Nanobody edits at a helix and loop surface of a putative Se/S carrier domain

A loop tyrosine, lying near other aromatic side chains and a partly hydrophobic helix, marks the site addressed here on a putative Se/S carrier protein-like domain-containing protein from Bacillota. All complex structures and all effects on binding are computed, not measured.

Target sequence: MKEYYIAVFKSKNYAMQIFYTLENHGYYFFNLISTPAQISGGCGYSIKFNRLSDIEYFRIVAGDLNSILQGVYSVERINGKRYYENITI

Starting nanobody (VHH) sequence: QVQLQESGGGLVQAGGSLRLSCAASGRVFSINIMGWFRKAPGKEREFVAAIFLGVGVLYYADSVKGRFAFSRDNAKNTVYLQMNSLKPEDTAVYYCVAFTLPSVRNRNSRGDDYWGQGTQVTVSS

Predicted complex (target, then binder):
Amino acid sequence: MKEYYIAVFKSKNYAMQIFYTLENHGYYFFNLISTPAQISGGCGYSIKFNRLSDIEYFRIVAGDLNSILQGVYSVERINGKRYYENITI
Amino acid sequence: QVQLQESGGGLVQAGGSLRLSCAASGRVFSINIMGWFRKAPGKEREFVAAIFLGVGVLYYADSVKGRFAFSRDNAKNTVYLQMNSLKPEDTAVYYCVAFTLPSVRNRNSRGDDYWGQGTQVTVSS
Repeated sequence: MKEYYIAVFKSKNYAMQIFYTLENHGYYFFNLISTPAQISGGCGYSIKFNRLSDIEYFRIVAGDLNSILQGVYSVERINGKRYYENITI
Repeated sequence: QVQLQESGGGLVQAGGSLRLSCAASGRVFSINIMGWFRKAPGKEREFVAAIFLGVGVLYYADSVKGRFAFSRDNAKNTVYLQMNSLKPEDTAVYYCVAFTLPSVRNRNSRGDDYWGQGTQVTVSS
């Protein structure tokens, strides 16, 4: 069962700009998190979100989301361990 | 509940112009974002333009900046997309969209999103 999604950006500045822009507009259901070590070696920031359709908010504020994304991952817990799957959006 | 009705699509030659309209009805007081997305066959849905209604800030996809202009008529709860210098790559079904703010009583709630039925824009070379 998929638990949540993570958007990983080409730089932490993109993640921070998108996150804080949306927060400033009243959208508080995103989380700015450290990128999991399994994905980028534990450096940088990513945005955690609960529904894949909420990526549309990133598309609105980003200008060209595809040019600044490194990837989007679904996160699933199986037997207490997290698995990350790169997904096409 | 919010209902959205698009109009203004059609067939146009490259270099031409079209103006899309989207009228909102129902519980319009809750709408915080109004905008446009488009979907072409074989492509992912793409953001085009939107306004954050409270502060009046406009966002455009980089692919349409300088060619498309967003405007609104608050009295009619209607937004417009003036599309100039149209290219064959702009061919798509254009969807009006509205996003509401989440309830302040539920910190983790998302707002609602409403989508129109779509209007076809076809740009011939």

Numbering is sequential along each chain and follows no antibody scheme. The tyrosine, target Y27, is initially surrounded by binder N32, I33, T100, L101 and P102, while binder F37, F47, F52, Y59 and F99 cover the helix around target I60. Each candidate is made from, and compared with, the best design so far, called the reference.

The first candidate, V28T/R105G/R110E/D112Y, is predicted to be strongly deleterious. Of the original residues, only R110 in CDR3 has steady contacts, lying against target F29 and R51 and forming a salt bridge with target D54. Glutamate could be repelled by D54, but the candidate has no reliable pose, and the four edits cannot be separated.

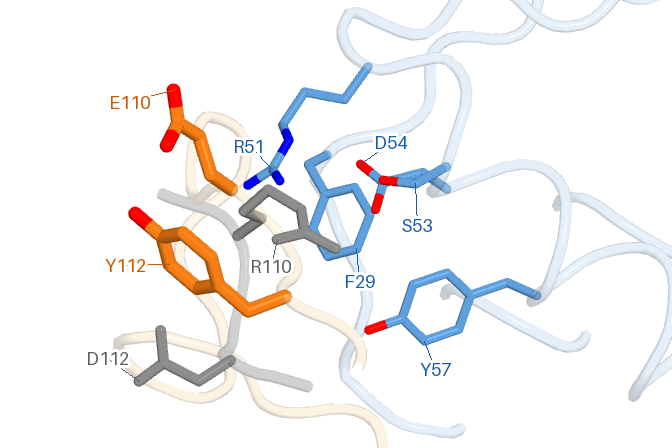
R110E and D112Y near target F29, R51, D54 and Y57, with old side chains in gray, new ones in orange and target residues in blue. Dashes in these pictures mark polar contacts in a single prediction; a bond that most other predictions lack is treated as absent in the text.

F52T, in CDR2, comes out ahead in the prediction and becomes the reference. Phenylalanine reaches target H25, I60 and V61, whereas threonine touches only H25. Binder I33 also leaves target Y57 and I60, and binder D62 loses its backbone hydrogen bond to target G63. These losses do not explain the gain, although a smaller side chain may fit more easily beside the histidine.

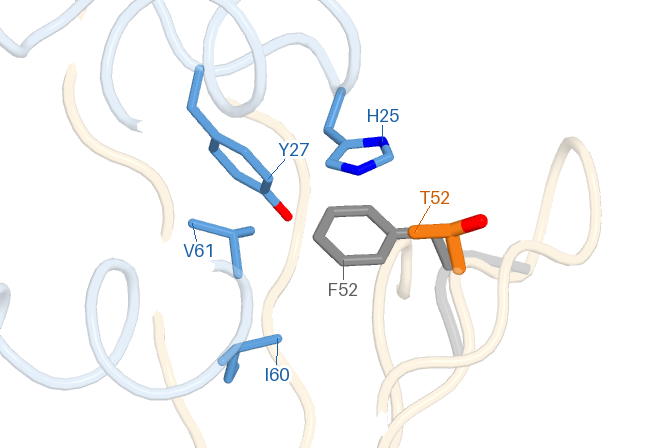
F52T beside target H25, Y27, I60 and V61.

R107Y falls far behind in the prediction. The CDR3 arginine rests against target Y28, and with tyrosine in its place the nanobody cannot be positioned with confidence. A flexible, positively charged side chain may suit that aromatic ring better than a second ring does.

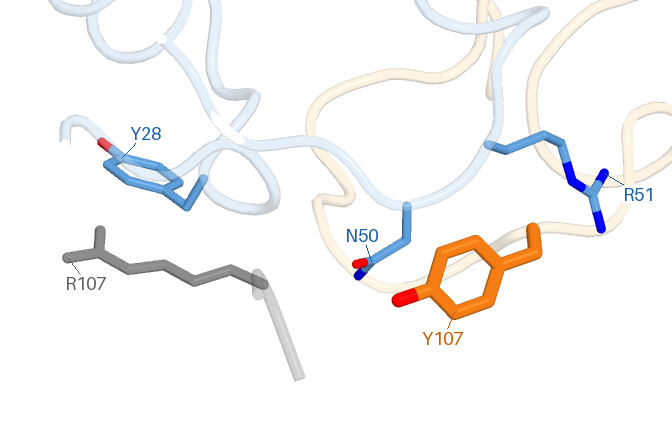
R107Y laid onto the reference pose, with target Y28, N50 and R51.

R110M is predicted to be strongly deleterious. Methionine retains a long chain that could lie along target F29 and R51, but it cannot reproduce the salt bridge to target D54. That loss may matter in this version of CDR3, though there is no dependable pose to confirm it.

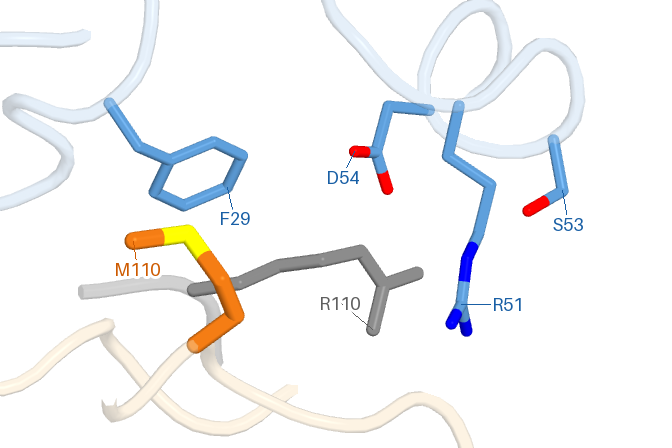
R110M laid onto the reference pose, with target F29, R51, S53 and D54.

With Y59V, the candidate comes out far behind in the prediction. This CDR2 tyrosine hydrogen bonds to target H25 and lies against H25, I60 and V61. The valine complex is too uncertain to interpret, but a short hydrocarbon offers neither the hydroxyl nor the reach of the ring.

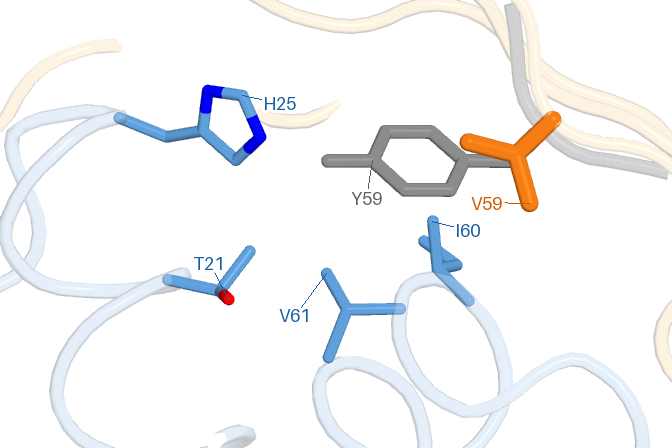
Y59V laid onto the reference pose, with target T21, H25, I60 and V61.

For R110W, the predicted effect is strongly deleterious, and no convincing pose emerges. Tryptophan could in principle stack on target F29, but it is rigid and has no charge to pair with target D54. As with methionine, a large hydrophobic side chain appears to be a poor substitute at this partly charged edge of the site.

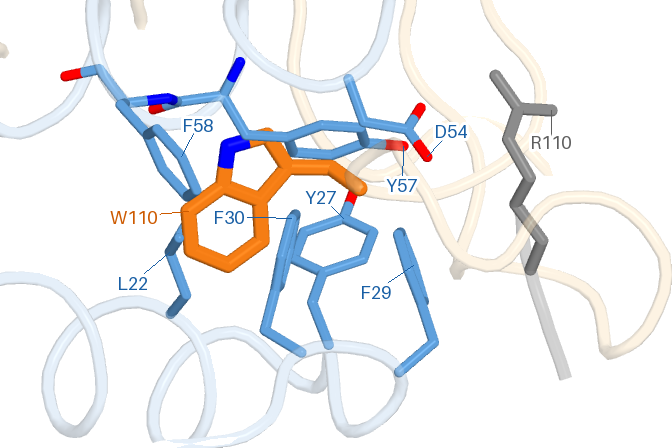
R110W laid onto the reference pose, with target Y27, F29, D54 and Y57 among the residues drawn.

Y59D lands far behind in the prediction. Aspartate can accept hydrogen bonds, but it is short and poorly suited to covering target I60 and V61, and the model finds no reliable placement. Together with the valine result, this suggests that binder Y59 serves by combining a polar tip for target H25 with a broad surface for the helix.

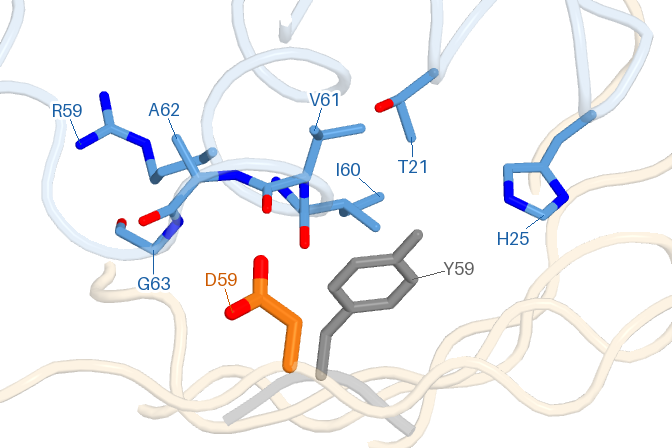
Y59D with target H25, R59, I60 and V61 among the residues drawn.

D113I is predicted to be strongly beneficial and is carried forward. The CDR3 aspartate has no steady partner, whereas isoleucine settles against target Y57. The gain plausibly reflects this hydrophobic contact, along with the removal of a negative charge near target D54 and E56.

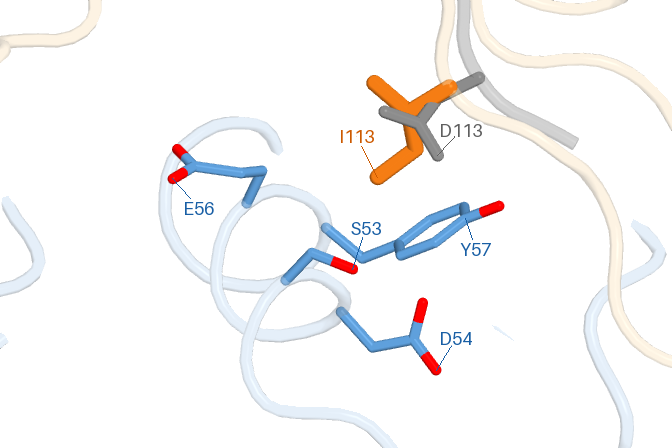
D113I beside target S53, D54, E56 and Y57.

N32A, in CDR1, comes out far behind the new reference in the prediction. Asparagine hydrogen bonds to the backbone of target H25 and to target Y27, and it also leans on that tyrosine. Alanine only grazes Y27, and binder R107 loses contact with target Y28. The amide therefore seems to help hold the nanobody against the target loop.

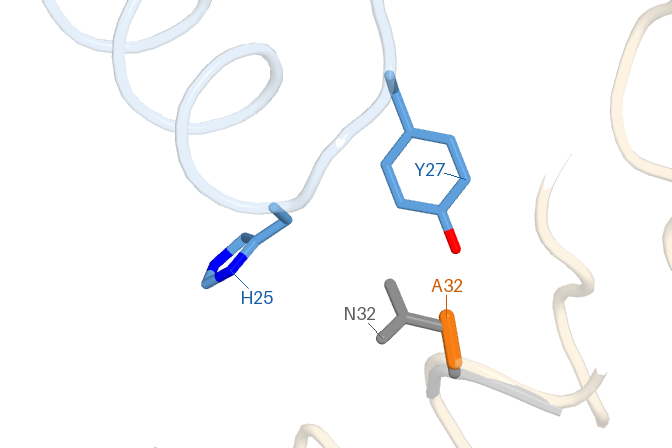
N32A beside target H25 and Y27.

The CDR3 combination L101Y/R107I/S109I/G111V is predicted to be strongly deleterious. In the reference, L101 covers target G26 and Y27, R107 meets target Y28, S109 brushes target F29, and the G111 backbone hydrogen bonds to target R51. Branched side chains, particularly in place of glycine, could distort the loop, but the pose is unreliable and no single edit can be blamed.

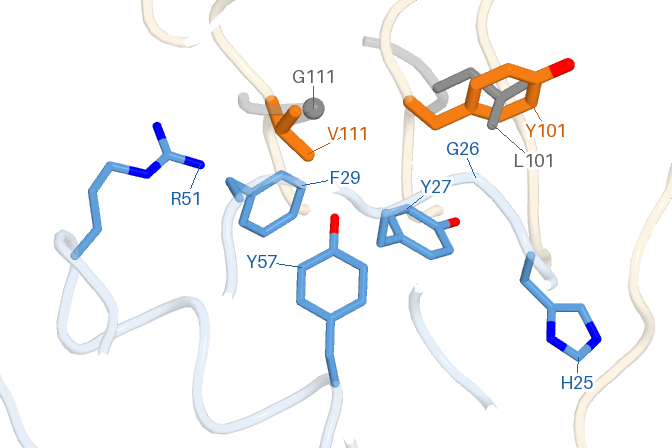
G111V and L101Y with target G26, Y27, F29 and R51 among the residues drawn.

P102L is predicted to be neutral and is not retained. Proline lies against target Y27 and F29, while leucine makes no lasting contact. A salt bridge appears between binder D112 and target R51, which may offset the lost packing.

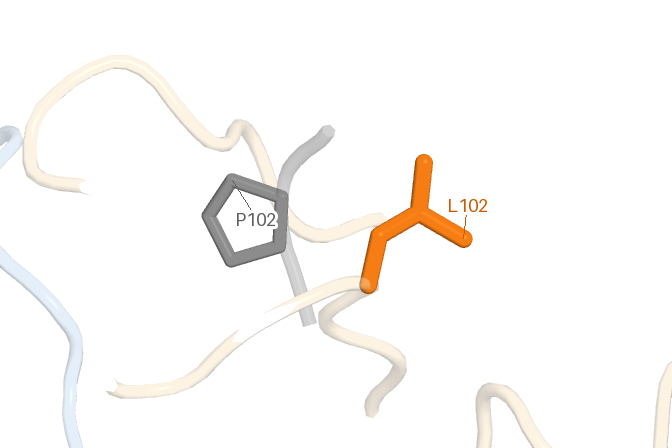
P102L, with the old binder laid onto the new pose and no target residue close enough to draw.

T52I/G54K/V55S/R110P comes out ahead in the prediction, and all four edits enter the reference. I52 keeps the contact with target H25, while positions 54 and 55 still have no steady partner. P110 preserves the packing against target F29 and R51, giving up the salt bridge to target D54 but also removing a positive charge beside R51. Binder D112 now pairs with R51, and binder A50 reaches target I60. Arginine at 110 is thus dispensable in this setting. Proline may shape the loop in a way that methionine and tryptophan cannot, although its contribution is not isolated.

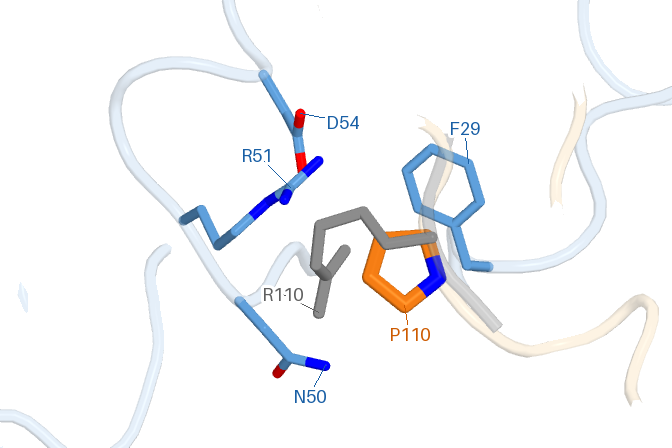
R110P beside target F29, N50, R51 and D54.

I113L is predicted to be deleterious. Although the two side chains are isomers, the contact shifts from target Y57 to target E56. Branching close to the backbone apparently directs isoleucine toward the aromatic ring, a better partner for a hydrocarbon than glutamate is.

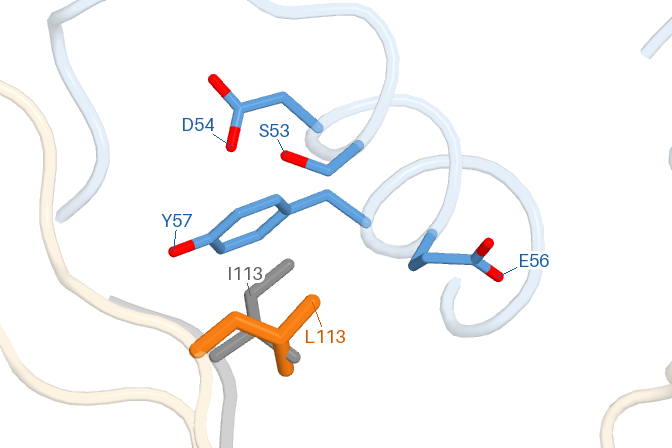
I113L beside target S53, D54, E56 and Y57.

The prediction puts I33M/I52A/F99Y/G111A far behind. M33 exchanges target Y27 for H25 and I60, and A52 scarcely reaches target H25. Y99 keeps its helix contacts and adds a hydrogen bond to the target E56 backbone, while A111 loses the backbone bond to target R51. Elsewhere, binder F37 leaves target E56 and I60, and binder P110 leaves target F29. New contacts from binder F47 to target G63 and from the binder T100 backbone to target Y27 seem not to compensate, and the cost cannot be assigned to one edit.

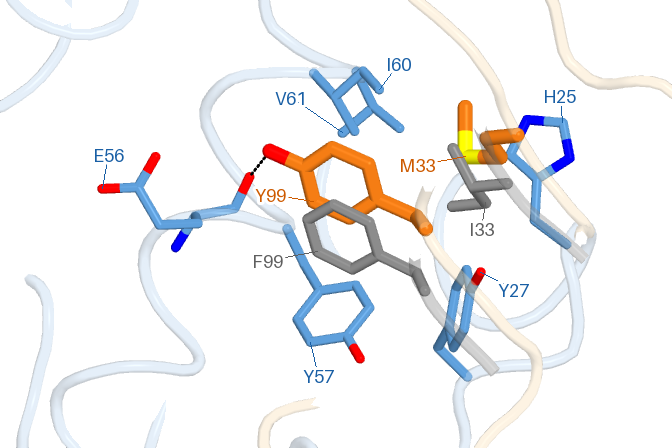
F99Y and I33M with target H25, Y27, E56, Y57, I60 and V61.

I52F, which restores the starting residue, comes out behind in the prediction. The ring again extends beyond target H25 to I60 and V61, and binder I33 and V57 gain contacts with target Y57 and H25, respectively. Binder Y59, however, loses its hydrogen bond to H25. Crowding around the histidine is a possible cause, although that bond coexists with F52 in the starting design.

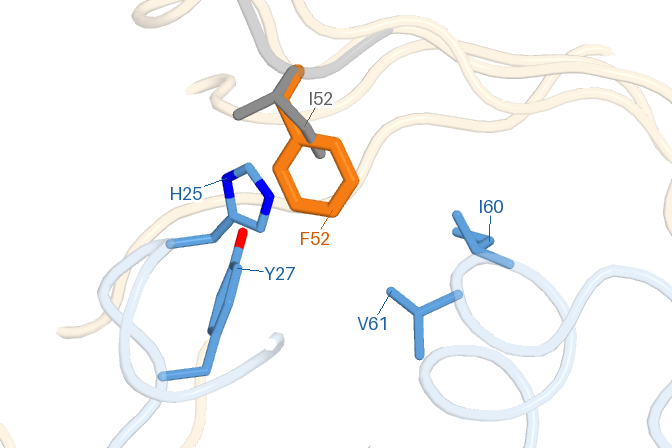
I52F beside target H25, Y27, I60 and V61.

I52F/N106T/S109A/P110E is predicted to be deleterious. E110 keeps the packing of proline and adds a salt bridge to target R51 and a hydrogen bond to target N50, but it sits near the like charge of target D54. T106 and A109 only skim the target loop around F29. F52 again spreads over target I60 and V61, and binder Y59 again loses its bond to target H25, so the glutamate is not necessarily responsible.

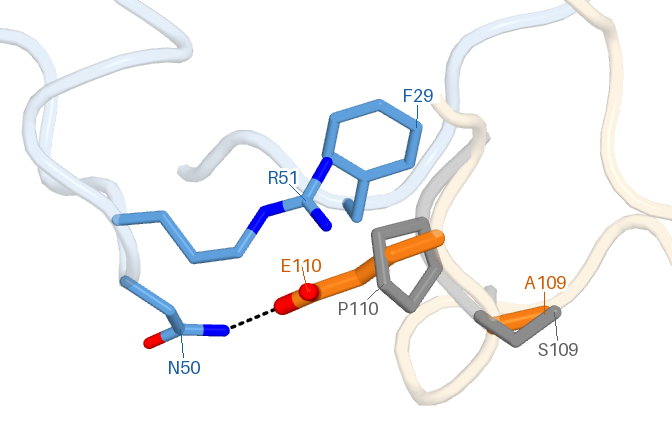
P110E and S109A beside target F29, N50 and R51.

For K54R the prediction is neutral, and lysine stays. Neither side chain engages the target steadily, and the charge is conserved. Binder N32 loses its packing against target Y27 without an evident cost.

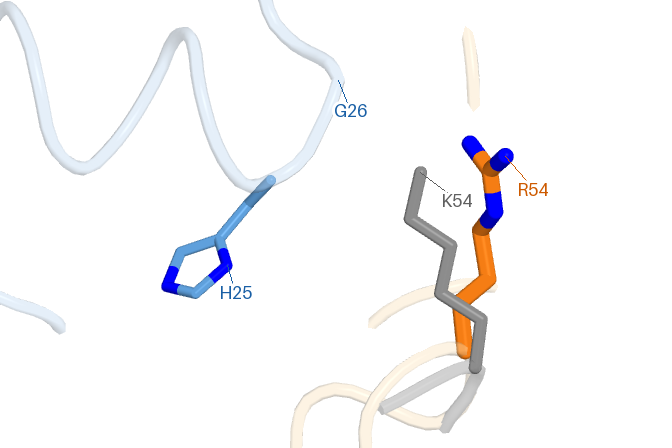
K54R with target H25 and G26.

T100V comes out behind in the prediction. Threonine and valine both make only glancing contact with target Y27 and Y57, so the effect is probably indirect. Binder I33 gains contact with target Y57, but binder I113 loses it, and the salt bridge from binder D112 to target R51 disappears. The threonine hydroxyl may help maintain the CDR3 conformation that presents those two residues.

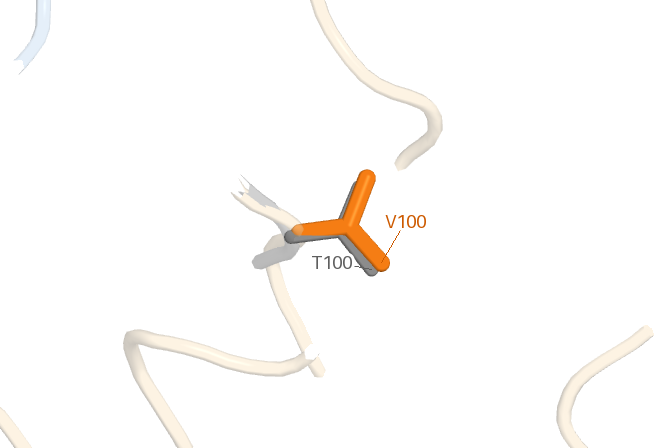
T100V, with no target residue close enough to draw.

The best design overall carries F52I/G54K/V55S/R110P/D113I and comes out far ahead of the starting nanobody in the prediction, with a confidently modelled interface.

Final sequence: QVQLQESGGGLVQAGGSLRLSCAASGRVFSINIMGWFRKAPGKEREFVAAIILKSGVLYYADSVKGRFAFSRDNAKNTVYLQMNSLKPEDTAVYYCVAFTLPSVRNRNSPGDIYWGQGTQVTVSS

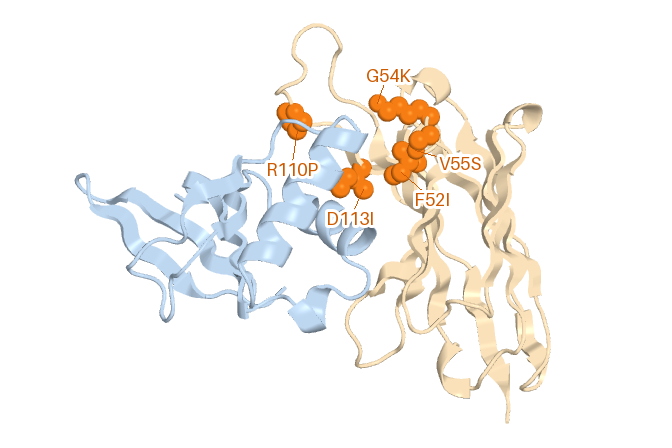
The final complex, with the target in pale blue, the binder in pale orange and side chains that differ from the start as orange spheres.

Against this target, the predictions favor hydrophobic cover for the helix and precise hydrogen bonds around H25 and Y27. Aromatic binder residues F37, F47, Y59 and F99 surround target I60, and isoleucine at 113, the clearest single gain, meets target Y57. The amide of binder N32 and the ring and hydroxyl of binder Y59 appear especially important, and a medium, beta-branched residue is preferred at 52. In CDR3, the favored arrangement has threonine at 100, arginine at 107 against target Y28, and P110, G111 and D112 around target R51, although those three are not shown to help individually. The predictions disfavor shortening binder residues 32 or 59, as well as phenylalanine at 52, valine at 100, tyrosine at 107, large hydrophobic side chains at 110, and aspartate or leucine at 113.